Engineer: The target is a tyrosine-protein kinase, with this sequence: MAQVQAPWPPGTECVARYNFKGTSEQDLPFNKGDVLTIIVVTKDPNWYKAKNASGREGTIPANYVQKREGVRSGCKLSLMPWFHGKITRDQAERLLNPPETGLFLVRESTNFPGDYTLCVSCDSKVEHYRIIYKNGKLTIDEEGFFENLMQLVEHYTKDDDGLCTRLIKPKVEEGAVAAQDEFLRSGWSLNRKDLVLQSVIGKGEFGDVMMGDYRGTKVAVKCIKTTPRLKRL

The starting minibinder is: DDEIYEVLKALFSEYIKNSDEFQQLDEALDFIVRMRREGRISYEEFMRLLQRAEELFNEVLRENGLPPVKVVFLFEDEDQ

The predicted pose of the binder on its target:
């Protein structure tokens, strides 16, 4: 039973919680799980004008959709080490194996579009907690409410508050092996005469961070200087 | 603090006024480094997340009509 306090702004993404066939040509039909983008609220606050993934426009009932948080606005969430997006329950359980108490991840729910699932390794078993959106906030137990997944995770990191354990260690999505080397070696092939340092944008322990130009492209440069003492070795 | 993190933090902070997405990236860096300092992720995991952050930052730049920015480290020696 949704309560609409303020209309969602244009560009808001939402996910369909139910099928909708529509009754008129102006209605935009959709299936459960479809992603829709809000164009404008109509004069009736119970109806939005929206478009689907193919760009077809029409009116949709506000109570059939749920605001899609964190996935689409989405830079911050995609950088959270514990967020794995749309993986299955079985994939989550394999990722949390071998069991380590407090090892966790968050995934999008496949069974309840628009919801998330907090997956926590506990006592040689993976526990799955449904995270639902209620009255514009996220909740597991309908007693604690959070503005976003980051706040939810921080809360349960400090206090198990009814979970099987506190969230201790995120299961980080696997990535490229060479990331550290790629960063540190970036300047080794750089031709210094093609580099024009421009402005200081930050201060660091071993030198400043500067914006610069390299062969017509923008760079952020850190110059690390050796000391005379290090040279004697 | 890690030198790579310091560069990314300075870089992302330079763009905070351009859109809310840059502020989100800046906040995500703070969260990532805190997890590293608390020992909740390994150094290798931390480096991977920093690489993803640079990649995503450049995607946000492109979406805002801004040129990409490459992070570069120079090790100056005393032979000059």
């Amino acid at each position: 039973m949704a309560q609409v306090q303020a209309p969602w702004p244009p560009g808001t993404e939402c996910v369909a919680r139910y099928n909708f066939k529509g009754t008129s040509e102006q209605d935009l039909p959709f299936n459960k799980g479809d992603v829709l983008t809000i164009i404008v609220v109509t004069k009736d606050p119970n109806w939005y004008k929206a478009k689907n993934a193919s760009g077809r426009e029409g009116t949709i009932p506000a109570n059939y959709v749920q605001k899609r948080e964190g996935v689409r606005s989405g830079c911050k969430l995609s950088l959270m080490p514990w967020f794995h997006g749309k993986i299955t329950r079985d994939q989550a359980e394999r990722l949390l194996n071998p069991p380590e108490t407090g090892l966790f991840l968050v995934r999008e729910s496949t069974n309840f579009p628009g919801d998330y699932t907090l997956c926590v390794s506990c006592d040689s078993k993976v526990e799955h907690y449904r995270i639902i959106y209620k009255n514009g906030k996220l909740t597991i137990d309908e007693e604690g409410f959070f503005e976003n997944l980051m706040q939810l995770v921080e809360h349960y990191t400090k206090d198990d508050d009814g979970l099987c354990t506190r969230l201790i260690k995120p299961k980080v999505e696997e990535g490229a092996v060479a990331a550290q080397d790629e960063f540190l070696r970036s300047g080794w092939s750089l031709n210094r005469k093609d580099l024009v340092l421009q402005s200081v944008i930050g201060k660091g322990e071993f030198g400043d961070v500067m914006m610069g130009d390299y062969r017509g492209t923008k760079v952020a440069v850190k110059c690390i200087k050796t000391t005379p003492r290090l040279k004697r070795l | 603090d890690d030198e790579i993190y310091e560069v990314l933090k300075a870089l992302f902070s330079e763009y905070i006024k351009n859109s809310d997405e840059f502020q989100q990236l800046d906040e995500a860096l703070d969260f990532i480094v805190r997890m590293r300092r608390e020992g909740r992720i390994s150094y290798e995991e931390f480096m991977r997340l920093l690489q993803r952050a640079e990649e995503l930052f450049n995607e946000v730049l492109r979406e805002n009509g801004l040129p990409p920015v490459k992070v570069v480290f120079l090790f100056e020696d005393e032979d000059q």

Analyst: All structures and outcomes here come from a model's predictions, not from measurement.

Engineer: What does V60L do in the binder's third helix?

Analyst: It underperforms the starting design in silico. Binder V60 only grazes target C75, and leucine makes fuller contact. Elsewhere, binder R52 loses its salt bridge to target E173, and binder F73 its backbone hydrogen bond to target S186. The extra bulk may shift the fit at their expense, so valine stays.

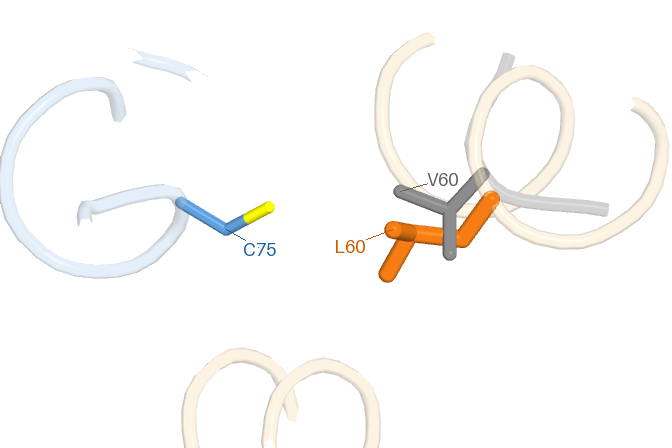
Binder V60L beside target C75, with the old side chain gray, the new one orange and target residues blue. These views use one predicted model apiece and draw its polar contacts as dashes; some don't hold up in repeat predictions, and the text doesn't count them.

Engineer: How about L11F, in the first helix?

Analyst: That is a large predicted loss. Binder L11 rests against target A220, while the mutant cannot be placed reliably on the target. A rigid aromatic ring may be too big for the space, though no trustworthy new contacts confirm that.

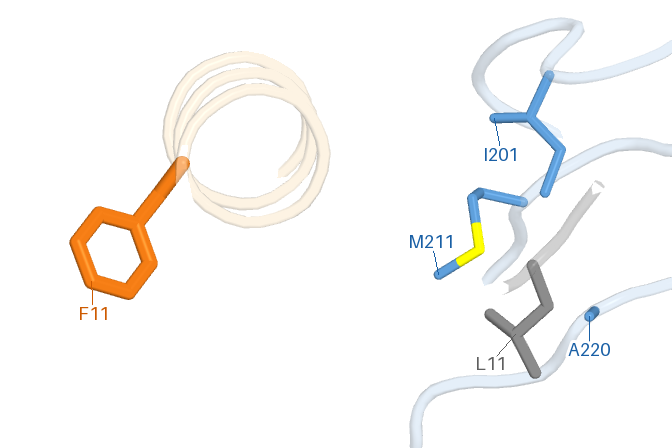
Binder L11F laid onto the earlier design's pose, with target I201, M211 and A220.

Engineer: And L56R, in the third helix?

Analyst: The modelled interaction gets much weaker. Binder L56 lies against target C75 and L79, and with arginine the model finds no dependable binding arrangement. A charged group is probably a poor match for that nonpolar patch.

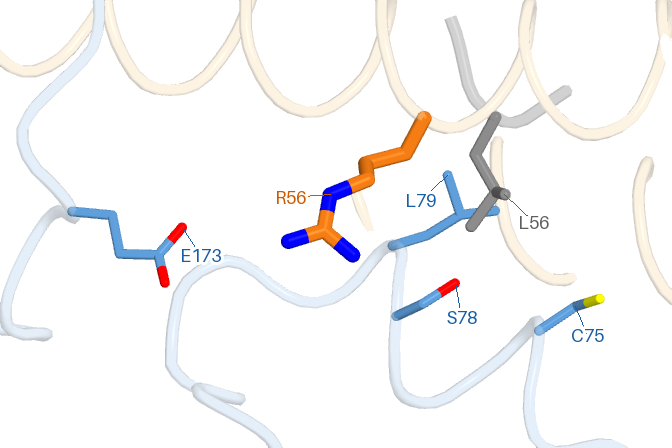
Binder L56R with target C75, S78, L79 and E173.

Engineer: What if L11F is paired with F31R, in the second helix?

Analyst: This mutant is far less likely to bind, by the model. Originally, binder L11 meets target A220, and binder F31 meets target M80 and E154. The mutant's placement is too uncertain to assign contacts. Since L11F alone already does great harm, the effect of F31R cannot be separated out.

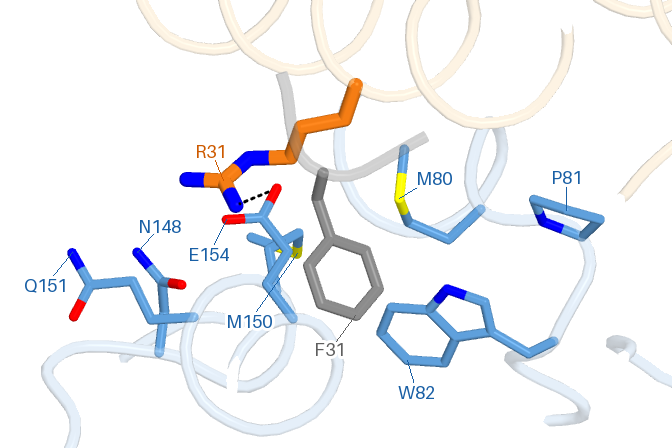
Binder F31R with target M80, P81, W82, M150 and E154.

Engineer: What happens with L74A, on the binder's strand?

Analyst: It is predicted to destabilize the complex. Binder L74 pairs its backbone with target K222 and I224 while its side chain nestles among target G187, R192, V221 and C223. Alanine keeps the backbone hydrogen bonds but gives up that packing, which suggests that strand pairing is only part of this position's contribution. The starting sequence is still the best design so far.

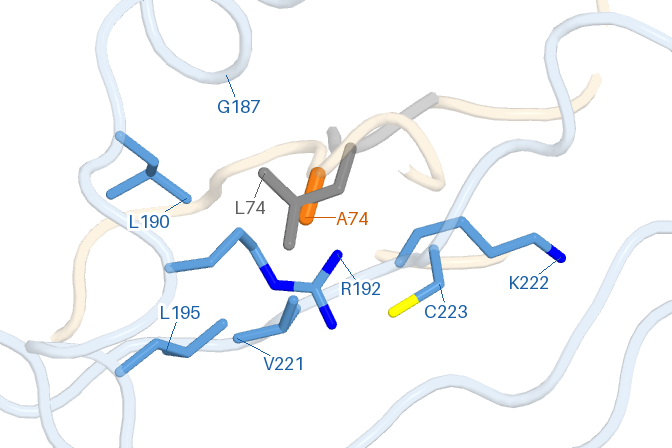
Binder L74A with target G187, R192, V221, K222 and C223.

Engineer: How does F31Y fare, in the second helix?

Analyst: It outperforms the starting design in silico. Tyrosine keeps phenylalanine's contacts with target M80 and E154, reaches target P81, W82 and M150, and hydrogen bonds to W82 and E154. This partly polar site seems to suit a ring tipped with a hydroxyl, which can both donate and accept hydrogen bonds. Although binder R52 loses its salt bridge to target E173, this becomes the best design so far, and F31Y carries forward.

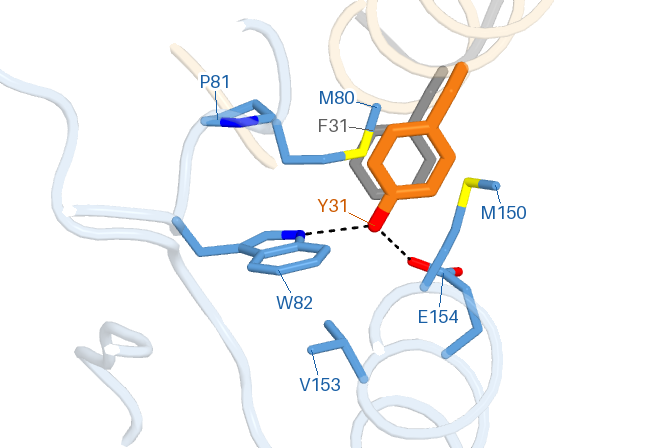
Binder F31Y with target M80, P81, W82, M150 and E154.

Engineer: On that background, what about A28I in the second helix with V72I on the strand?

Analyst: Together they give a large predicted loss. At binder position 28, isoleucine keeps target L79 but trades K76 for C75 and M80. At binder position 72, it retains valine's contacts with target L190 and V219 and the backbone pairing with A220 and K222. Farther away, binder E3, L50 and Q51 lose their contacts with target I224, F183 and E182, respectively. Added bulk may displace the helices, but this pair alone cannot show which replacement is responsible.

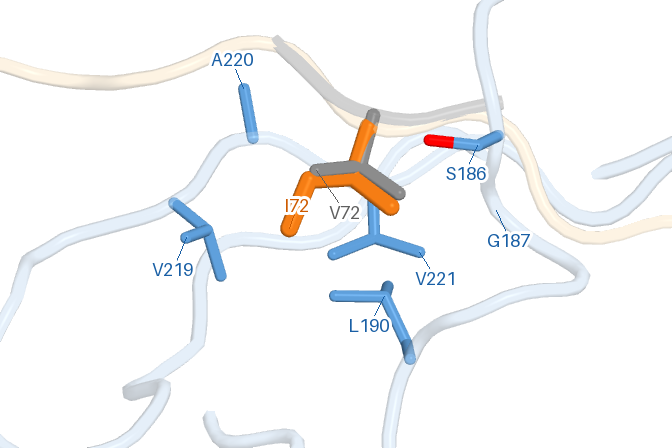
Binder V72I in the double mutant, with target L190, V219, A220 and V221.

Engineer: And V72I by itself?

Analyst: The modelled interaction gets weaker. Isoleucine has the same partners as valine, so local contacts don't explain the result. Binder F75 gains target W188, but binder E3, Q24 and L25 come away from target I224, K76 and C75. One extra carbon may nudge the whole binder.

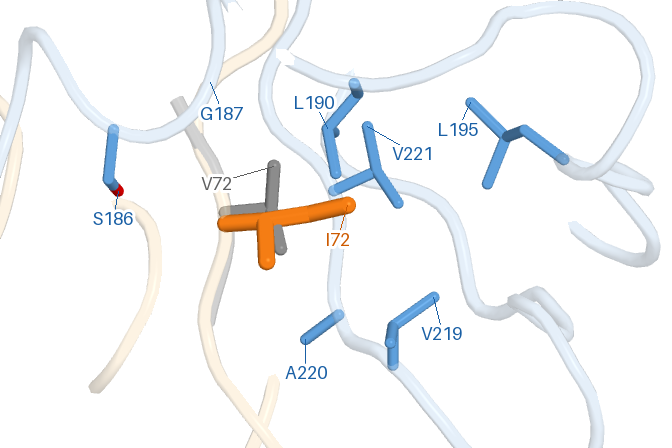
Binder V72I with target L190, L195, V219, A220 and V221.

Engineer: What does R40S do, in the loop between the second and third helices?

Analyst: It underperforms the best design so far in silico. Binder R40 forms a salt bridge with target E154 and a hydrogen bond with target T157. Serine, short and uncharged, makes neither and only brushes target K169 and P170. Binder Y31 also loses its hydrogen bond to target E154, so the arginine may support a small polar network.

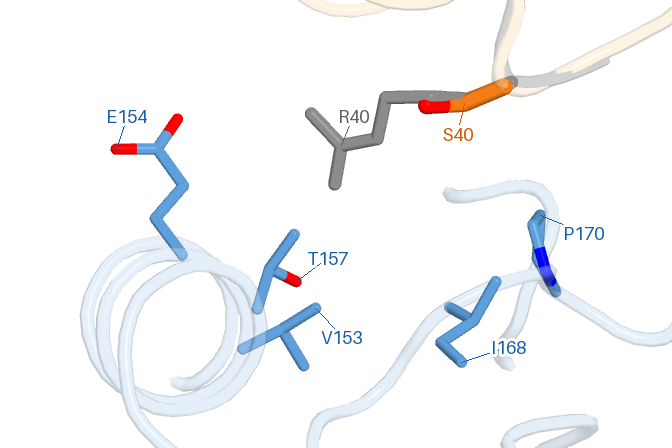
Binder R40S with target E154, T157, I168 and P170.

Engineer: How does A28I do alone?

Analyst: By the model, it is less likely to bind. Isoleucine keeps alanine's contacts with target K76 and L79 and adds M80, yet binder L25, Y31 and L50 lose target C75, P81 and F183. A small residue probably lets this helix sit closer. A28I and V72I thus each carry a cost, and neither is as damaging as the pair.

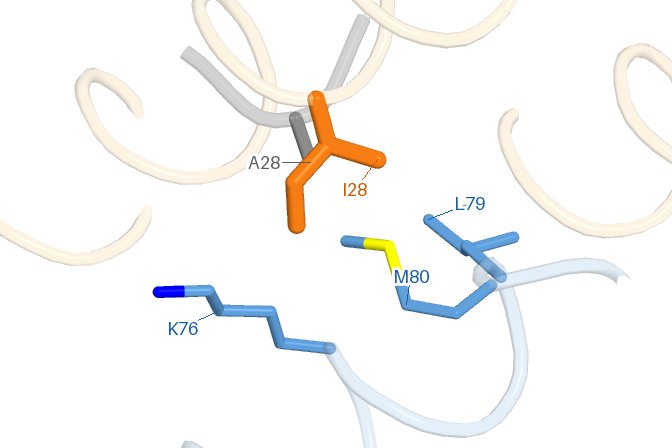
Binder A28I with target K76, L79 and M80.

Engineer: What about Q24L and M35L, both in the second helix?

Analyst: The pair is predicted to destabilize the complex. Binder Q24 leans on target K76, whereas leucine only skims target G74, C75 and K76. Binder M35 spans target P81, W82 and P170, whereas leucine reaches only P81. The shorter, branched side chains may lack the necessary reach, but the loss cannot be assigned to either one.

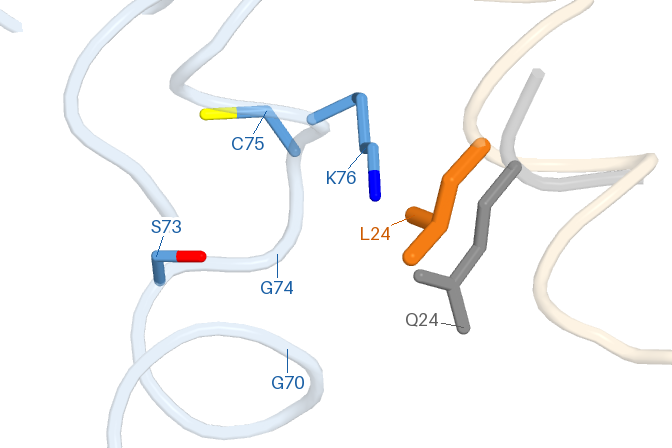
Binder Q24L with target G74, C75 and K76.

Engineer: And E76D, at the end of the binder's strand?

Analyst: The prediction is essentially unchanged. Binder E76 touches target C223 and makes backbone hydrogen bonds with target I224 and T226. Aspartate keeps the I224 pairing and touches target K225 instead, while binder D77 picks up target T226. These exchanges may roughly cancel. The best design so far still carries only F31Y.

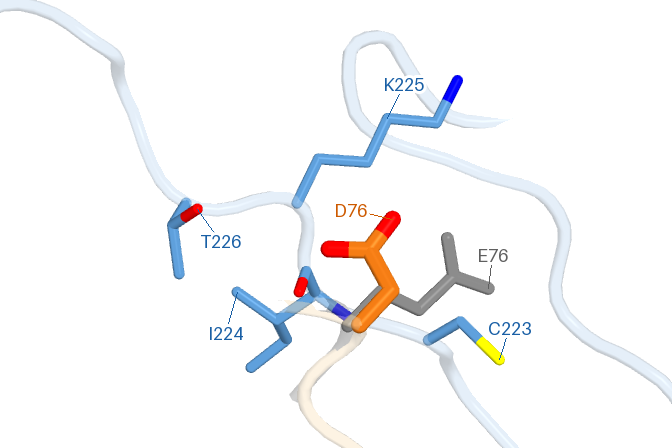
Binder E76D with target C223, I224, K225 and T226.

Engineer: What comes of E6D in the first helix with L49W in the third?

Analyst: The modelled interaction gets stronger. Binder L49 contacts only target P81, while tryptophan covers target L79, P81 and V172 and hydrogen bonds to the L79 backbone. Binder D6 loses the glutamate's salt bridge to target K222 and just grazes target V209, but binder E3 now bridges to K222. The broad indole ring with its NH donor is a plausible source of the gain, though neither replacement is tested alone. Both join F31Y in the best design so far.

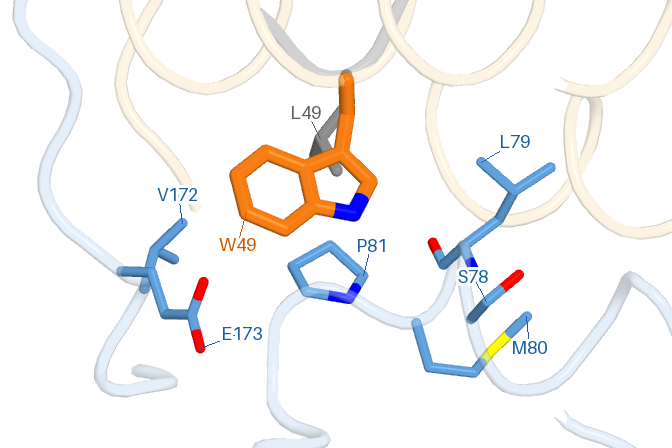
Binder L49W with target L79, M80, P81 and V172.

Engineer: With those in place, what do A28I and V72I do together?

Analyst: They underperform by a wide margin in silico. Binder I28 again exchanges target K76 for C75 and M80, and binder I72 keeps valine's partners. Binder E3 loses target F206 and its salt bridge to target K222, and binder M35 loses target W82. The new background seems no better able to absorb the bulk, so neither is kept.

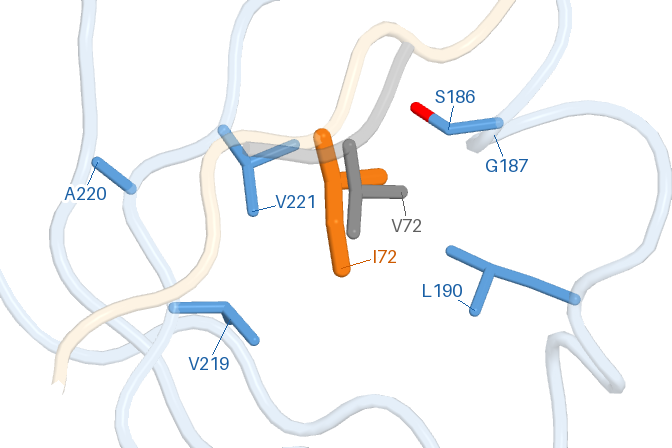
Binder V72I with target S186, G187, L190, V219 and A220.

Engineer: What about E21D, in the second helix?

Analyst: It is a predicted loss. Binder E21 has only glancing contact with target C75, and aspartate is similarly peripheral to target R72 and C75. Binder I4 gains target L184, while binder E3 loses target F206 and binder Q51 its hydrogen bond to target E182. The local contacts offer no clear explanation.

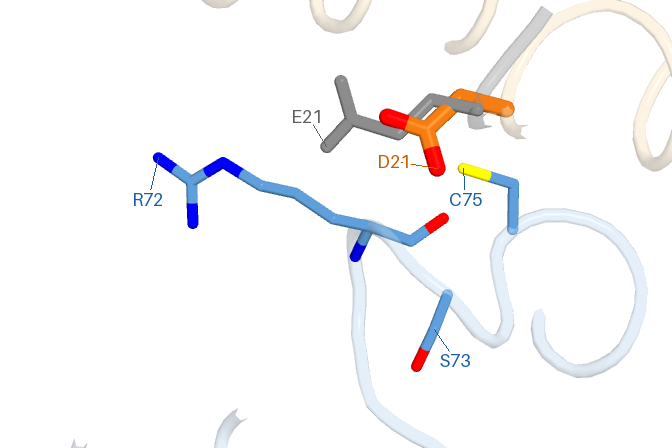
Binder E21D with target R72, S73 and C75.

Engineer: Which design is best overall?

Analyst: The one carrying E6D, F31Y and L49W, which far outperforms the start in silico and has a confidently predicted interface. Its sequence is: DDEIYDVLKALFSEYIKNSDEFQQLDEALDYIVRMRREGRISYEEFMRWLQRAEELFNEVLRENGLPPVKVVFLFEDEDQ

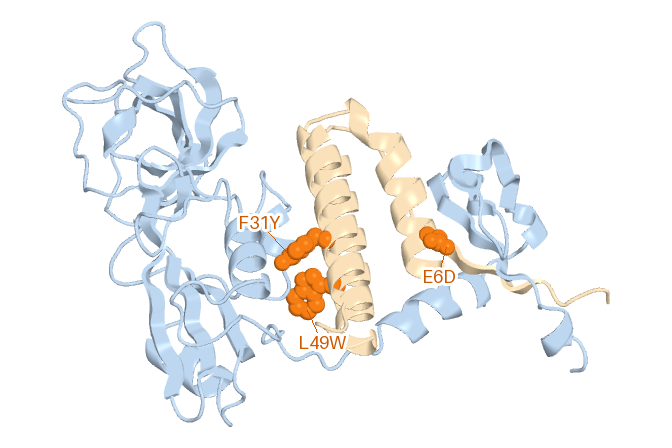
The whole final complex, with the target pale blue, the binder pale orange and the side chains from E6D, F31Y and L49W as orange spheres.

Engineer: So what does this target want from a binder?

Analyst: The predictions favor a binder strand that pairs with the target backbone from K218 to I224, with valine at binder position 72 and leucine at 74 supplying side-chain packing. Alongside it, binder V7, A10 and L11 cover target I201, V209 and A220.

Around target C75 to W82, they favor a small residue at binder position 28, a nonpolar one such as leucine at 56, and aromatics that also hydrogen bond. Tyrosine at binder position 31 has direct support, while tryptophan at 49 is supported only together with E6D. A long, positive side chain at binder position 40 suits target E154 and T157.

On the binder, they disfavor extra bulk at 11, 28, 60 and 72, arginine at 56, shorter side chains at 21, 40 and 74, and paired leucines at 24 and 35. A new local contact can come at the price of others, so each replacement is best judged across the whole modelled interface.